The target is a DUF4178 domain-containing protein from Thermodesulfobacteriota.

Target sequence: MNSGAAPQSRRVQMGFFDIFKGGDKKTDQGPDVTGGLTLAKLQPGWMVDYDLKTWEVKAHHTYDWSEGDLTHEWQLVSGDAIIYLELEHDDVDDWSLNSLIDFSRLGQGVKTAIQQTGDPPKTIVLDGVTYYMEEMAGGSFLKNTQGPGQNLLRWSYEDDDGEKYLTIEQWGEDEFQAYLGFFVEEYQFTDILPAA

Starting nanobody, numbered sequentially along the chain: QVQLVESGGGLVQAGGSLTLSCVASGRTYSIIANGWFRQAPGKEREFVAAIPIISRKTNYADSVKGRFTISRDDAKNTVYLQMNSLKPEETAVYYCAALDARRRRRGSKLEVYWGQGTQVTVSS

Computed backbone of the complex, before any changes:
Amino acid sequence: MNSGAAPQSRRVQMGFFDIFKGGDKKTDQGPDVTGGLTLAKLQPGWMVDYDLKTWEVKAHHTYDWSEGDLTHEWQLVSGDAIIYLELEHDDVDDWSLNSLIDFSRLGQGVKTAIQQTGDPPKTIVLDGVTYYMEEMAGGSFLKNTQGPGQNLLRWSYEDDDGEKYLTIEQWGEDEFQAYLGFFVEEYQFTDILPAA
Amino acid sequence: QVQLVESGGGLVQAGGSLTLSCVASGRTYSIIANGWFRQAPGKEREFVAAIPIISRKTNYADSVKGRFTISRDDAKNTVYLQMNSLKPEETAVYYCAALDARRRRRGSKLEVYWGQGTQVTVSS
Repeated sequence: MNSGAAPQSRRVQMGFFDIFKGGDKKTDQGPDVTGGLTLAKLQPGWMVDYDLKTWEVKAHHTYDWSEGDLTHEWQLVSGDAIIYLELEHDDVDDWSLNSLIDFSRLGQGVKTAIQQTGDPPKTIVLDGVTYYMEEMAGGSFLKNTQGPGQNLLRWSYEDDDGEKYLTIEQWGEDEFQAYLGFFVEEYQFTDILPAA
Repeated sequence: QVQLVESGGGLVQAGGSLTLSCVASGRTYSIIANGWFRQAPGKEREFVAAIPIISRKTNYADSVKGRFTISRDDAKNTVYLQMNSLKPEETAVYYCAALDARRRRRGSKLEVYWGQGTQVTVSS
């Protein structure tokens, strides 16, 4: 039972709080080598373990979607593999891992539709999965989380289950990128090692 | 908020030219397109021209193609409408528009911001 949002009513003769306090008075277990180091604190040069690999953080970028709405992006590298870890704040923190894919895999006409009408298709089929558009936004990309920013358009798609993402970005008249991604949980990243 | 201020309207002879300008201020980096619309007395507002910020592929109403040109100066946050070979039927209030696309908690918020309009009168 995660997050006990259970309703409660209480009358206390002695410390109600003692029994119920933060529902979860727990003695901290021995030293937590990762205590105080959270995934959101990753910085270039740091290392982190995920999916049986150790990844080096090569960059930390920010997308600014206005009104305090930010997406953080960390480029992670292990050998020849490159993935992009993103953090978005919504009702809760949403983590995703994203990989660059060849834009042509989205099919003929997606680029043309954007160029001619300003919008990509409402649905896109990739590798037998149907993705539905959920979001469109204009924003500013801040390289190394510093200005000045570079404008882009982003369209975000999800599959039926809301577990896979397809992201399309336009950076110029003829400059497009696409990413295929999925949700991850923060606990799946372990052994965060700050740079020396 | 985004604010749009038009200028450059006025009286011109048929066959003449005018350049309209629209300066945007405020939070402008979520603006994804600029456009011009016009409204003649007793008619509904109609589309004239649009320019997407990133793609820059301009789009025009058929009635103005070849005579009107929309352009944008990104550094000044200003969009222009060059109107040539003007006809009396193009007398109208011309409105600058900006399409804003911001993320929201549950999807996108698409909102159009309008200027106050500038009168263009083409006399015969």

Every structure here, and every gain or loss in binding, is a computational estimate rather than a measurement.

According to the prediction, I54->L + A101->T + R103->W makes the binder worse at holding the target than the starting design, our initial reference. No reliable pose emerges, so we reason from the original contacts. In CDR2, I54 rests against target N151 to L153 and Q170 to G172. In CDR3, A101 makes a backbone hydrogen bond with target G138, and R103 forms salt bridges with target D69, E88 and E135. Tryptophan cannot form those bridges, though any of the substitutions could contribute.

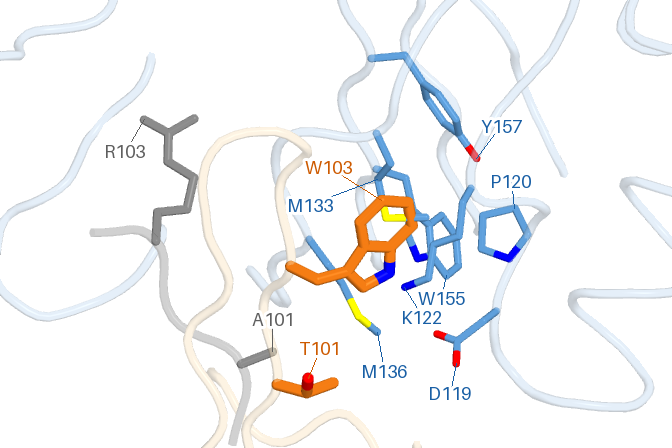
R103->W and A101->T, overlaid on the reference pose near target M133, M136 and W155, with old side chains gray, new ones orange and target residues blue. Only one of the repeated predictions is pictured each time, with dashes for its possible hydrogen bonds; the text follows the consensus of the predictions, so the two can differ.

Carrying S108->L, the binder is predicted to bind worse than the reference, and its placement becomes uncertain. S108 in CDR3 hydrogen-bonds to the backbone of target M136. Leucine is bulkier and has no hydroxyl, so a small polar side chain probably suits this spot better.

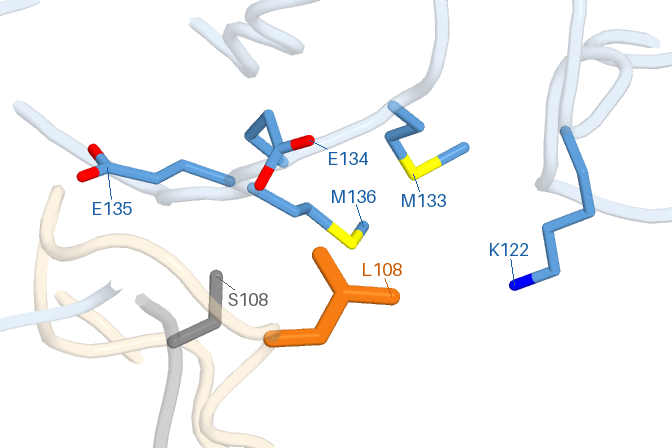
S108->L beside target E134, E135 and M136.

Owing to I54->H, the modelled complex weakens, with no dependable pose. Here position 54 changes alone. A polar, flat imidazole is probably a poor match for the surface around target L152, L153 and W171, where the branched hydrocarbon of isoleucine fits.

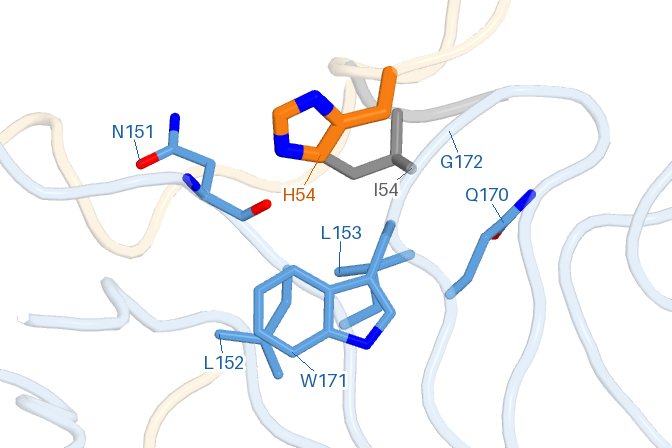
I54->H, overlaid on the reference pose near target L152, L153 and W171.

For the binder in complex with the target, R103->Y is predicted to reduce affinity. The variant cannot be placed with confidence. Besides its salt bridges, the arginine hydrogen-bonds to target T71 and lies against target W65 and A137. Tyrosine can pack and hydrogen-bond too, which suggests that this acidic site needs the positive charge.

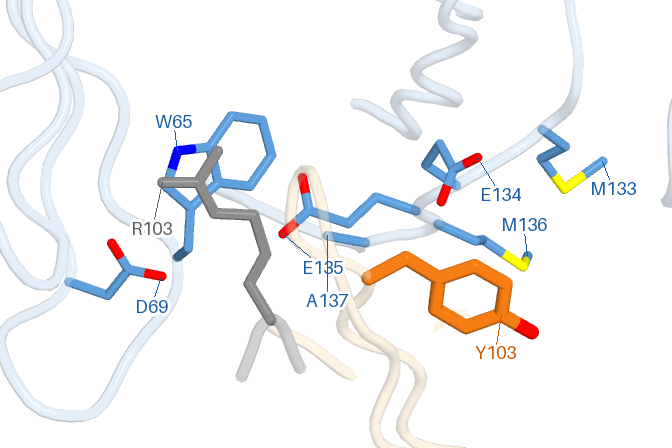
R103->Y, overlaid on the reference pose near target W65, D69 and E135.

Once R27->G + S30->R + S55->T is in the sequence, expected affinity is lower and the pose is unresolved. In CDR1, R27 leans on target E67, while S30 only grazes target S66 and G138. S55 in CDR2 brushes target Q170 and E173. Removing the side chain at 27 or crowding position 30 could each be costly.

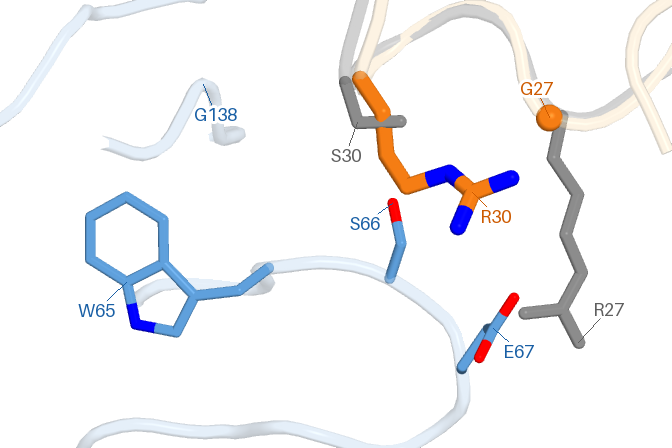
S30->R and R27->G, overlaid on the reference pose near target S66, E67 and G138.

According to the prediction, S55->E + G107->K + S108->E loosens the binder's hold, leaving no trustworthy pose. G107 in CDR3 makes only glancing contact with target E135. Lysine might complement that acid, but the new glutamates would lie near target E173 and E135 and may be repelled. The hydroxyl of S108 is also gone again.

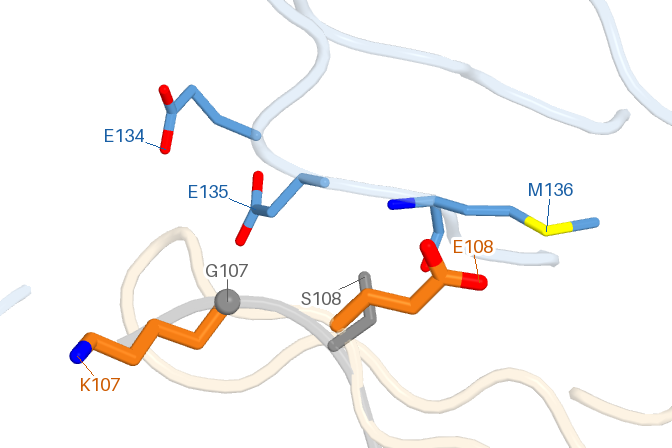
S108->E and G107->K, overlaid on the reference pose near target E134, E135 and M136.

Carrying S55->G + R102->G + G107->S, the binder is expected to bind less well than the reference. Its position is again unclear. R102 in CDR3 lies against target S66 and E67 and forms a salt bridge with the latter. Glycine offers neither packing nor charge, a plausible cause, although the other substitutions are not ruled out.

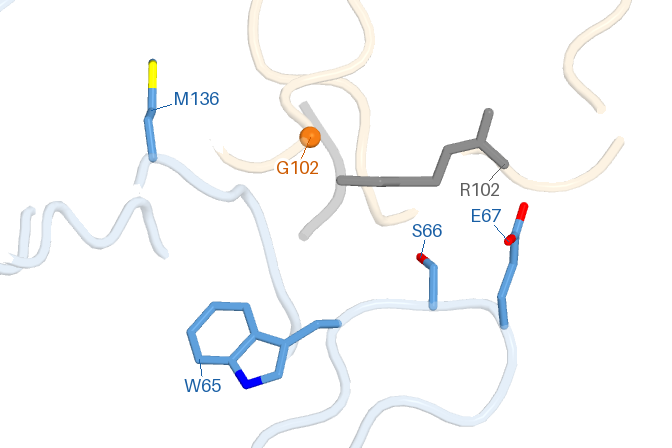
R102->G, overlaid on the reference pose near target W65, S66 and E67.

Owing to A101->G + R102->S + R105->Y, the computed complex weakens and has no well-defined pose. Glycine drops the methyl group that touches target A137. Replacing the CDR3 arginines removes the charges that pair R102 with target E67 and R105 with target D91. This variant alone cannot tell us which loss matters.

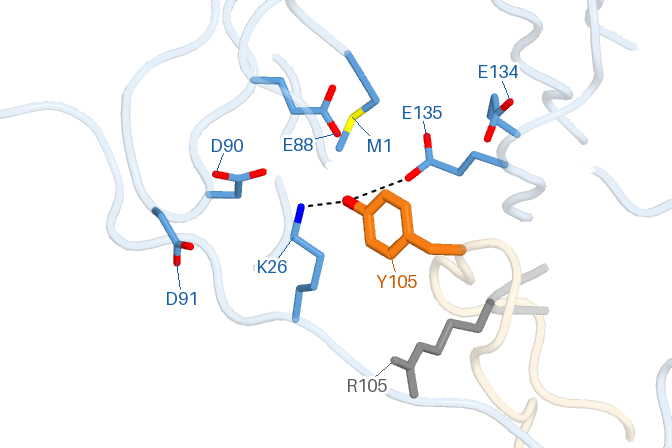
R105->Y with target E88, D90 and D91.

In the modelled complex, Y29->F + I54->R + R103->G is an affinity-reducing change, and no credible pose is found. Y29 in CDR1 sits against target D64 and S66 and hydrogen-bonds to D64, presumably through the hydroxyl that phenylalanine lacks. The variant also puts a charge at the packing position 54 and removes the one at 103, so several causes are possible.

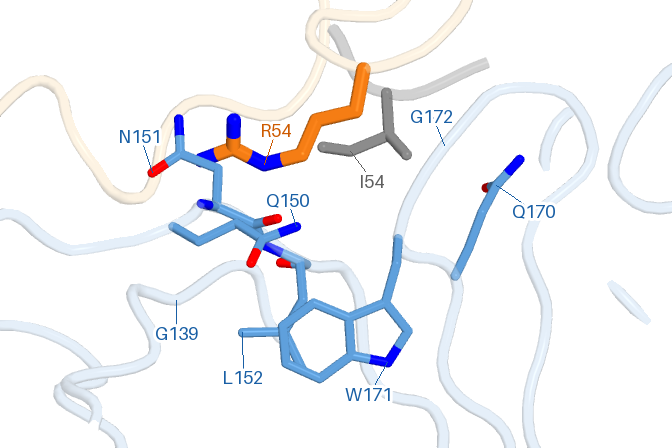
I54->R, overlaid on the reference pose near target N151, L152 and W171.

Once I54->P is in the sequence, predicted affinity falls and the pose is uncertain. Proline is nonpolar, but its ring reaches less far than isoleucine and restricts the backbone. Together with the histidine result, this suggests that the patch around target L153 needs a particular shape as well as a hydrophobic partner.

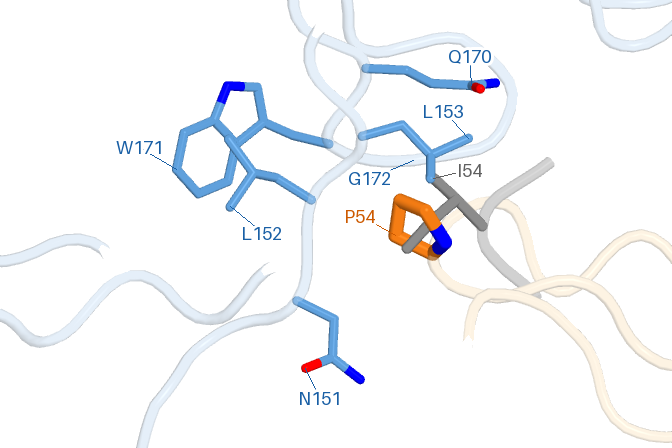
I54->P beside target L152, L153 and Q170.

According to the prediction, I54->V + S55->N + R103->Y leaves the binder less able to hold the target, without a reliable pose. R103->Y is already unfavorable alone, probably through its lost salt bridges. We therefore learn little about the shorter valine at 54 or the asparagine at 55.

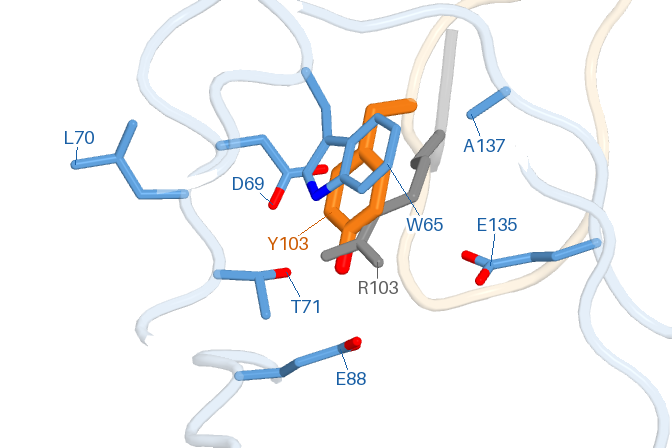
R103->Y, overlaid on the reference pose near target D69, E88 and E135.

Carrying S30->H, the binder is predicted to bind worse than the reference and cannot be positioned with confidence. The serine's faint contacts with target S66 and G138 do not explain this. There may simply be too little room for a larger side chain, which would also fit the variant containing S30->R.

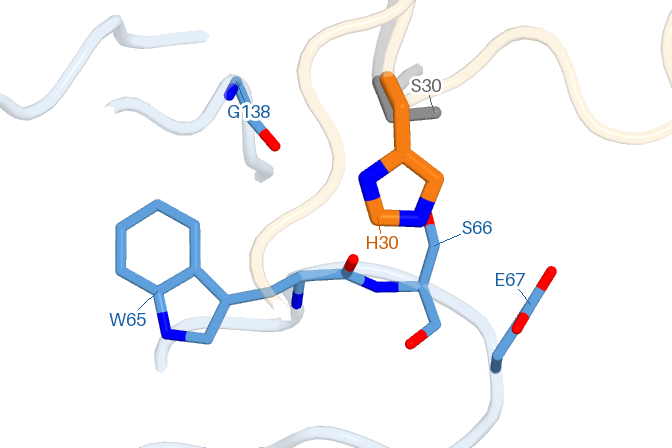
S30->H, overlaid on the reference pose near target S66, E67 and G138.

Owing to P52->R, the modelled complex strengthens, and this variant becomes the reference. P52 in CDR2 has no consistent contact with the target. Arginine reaches a target loop, forming a salt bridge with D119 and a hydrogen bond to the backbone of G118, while packing against G118 and F16. Its length and charge probably give the binder a new anchor. The pose also shifts, so some of the gain may arise elsewhere.

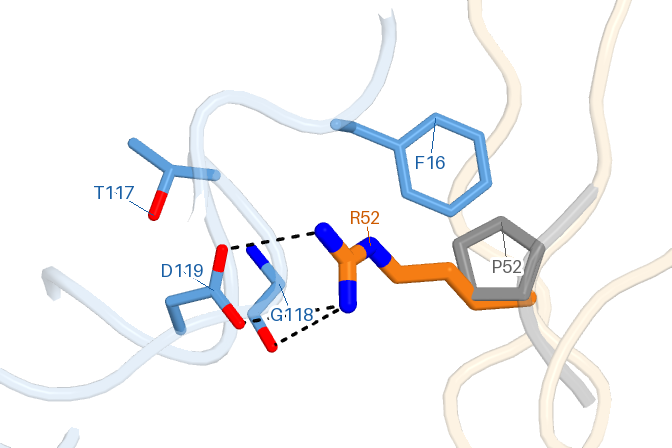
P52->R near target F16, G118 and D119, with the old binder overlaid on the new pose.

For the binder in complex with the target, I31->T + I32->V + K57->V is predicted to enhance affinity greatly, and all three substitutions are carried forward. In CDR1, neither residue at 31 makes lasting contact, and V32 keeps target L153 but loses M136. In CDR2, K57 touches target Q116, whereas V57 rests on both Q116 and T117. A compact, uncharged side chain may sit better against this helix.

The pose moves again: binder R56 now meets target E173, and binder R105 no longer packs against target D91. These modest changes do not fully explain so large a gain, and no single substitution can be credited.

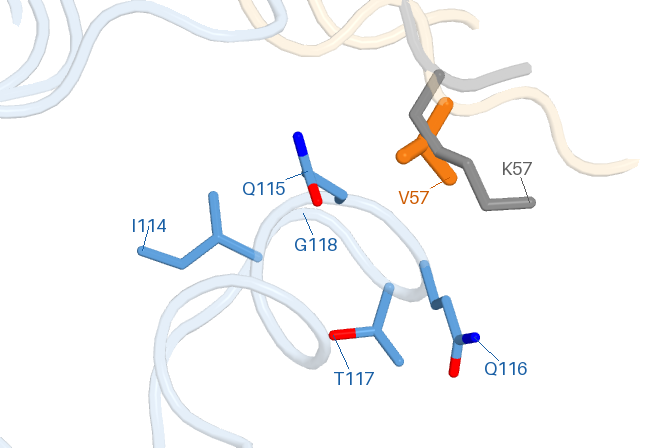
K57->V beside target Q115, Q116 and T117.

Once D100->V + A101->G + R105->P is in the sequence, computed affinity is higher, and this variant takes over as the reference. All three lie in CDR3. Position 100 has no stable target contact before or after, and G101 preserves the backbone hydrogen bond with target G138. P105 gives up the salt bridges that R105 has by now formed with target D90 and D94. Meanwhile, binder R104 gains packing and a salt bridge with target D69, and binder V32 regains target M136.

The loop may adopt a better shape, or benefit from shedding an acid near an acidic target. Since positions 101 and 105 tolerate change here, R102->S looks the likelier cause of the earlier loss with A101->G + R102->S + R105->Y, although the background and the residue at 105 differ.

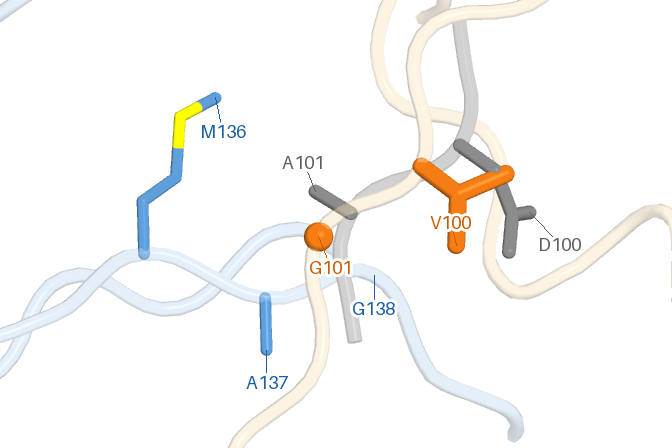
A101->G and D100->V near target M136, A137 and G138.

According to the prediction, R102->P makes the binder far worse at holding the target, so the reference stands. No dependable pose remains. Proline cannot reproduce the arginine's packing and salt bridge with target E67, and it may also distort CDR3. The variants with glycine and serine here point the same way.

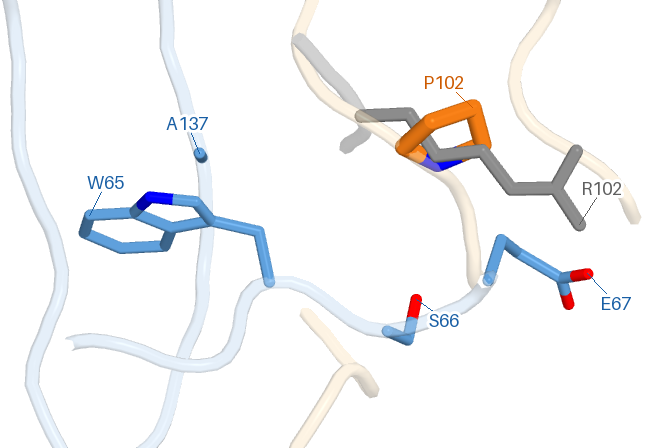
R102->P beside target W65, S66 and E67.

The best design overall carries I31->T + I32->V + P52->R + K57->V + D100->V + A101->G + R105->P. It has a confidently modelled interface and is predicted to bind far better than the start.

Final sequence: QVQLVESGGGLVQAGGSLTLSCVASGRTYSTVANGWFRQAPGKEREFVAAIRIISRVTNYADSVKGRFTISRDDAKNTVYLQMNSLKPEETAVYYCAALVGRRRPRGSKLEVYWGQGTQVTVSS

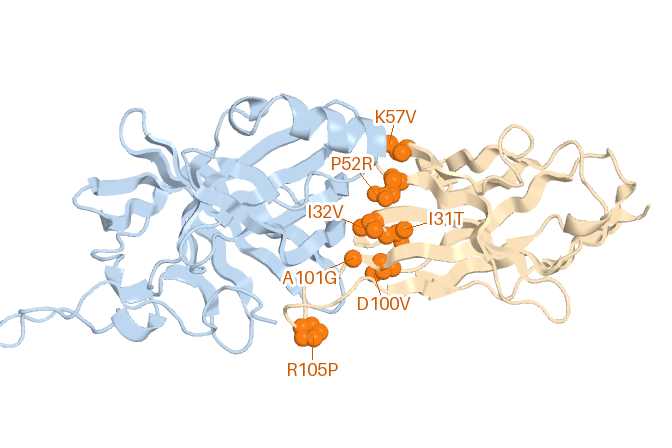
The whole final complex, with the target pale blue, the binder pale orange and side chains that differ from the start as orange spheres.

The predictions favor a binder that places arginines against this target's acidic residues. Binder R52 pairs with target D119, R102 with E67, and R103 with E88 and E135, despite the like charge of target R154 nearby. Single substitutions support each of these three. Binder R104 and R106 add bridges to target D69 and to D90 and D94, respectively, though neither is tested directly.

Around these charges, the models favor branched hydrophobic side chains: binder I54 on target L152 and L153, V32 on M136 and L153, and V57 on Q116 and T117. Binder Y29 hydrogen-bonds to target D64, while the backbones of Y29 and G101 bond to target G139 and G138. Evidence for the valines, tyrosine and glycine comes only from combined substitutions.

The predictions argue against removing the charge at binder 102 or 103, putting histidine or proline at 54, and enlarging the serines at 30 and 108. They do not favor every charge, since K57 and R105 are both replaced in variants with higher computed affinity.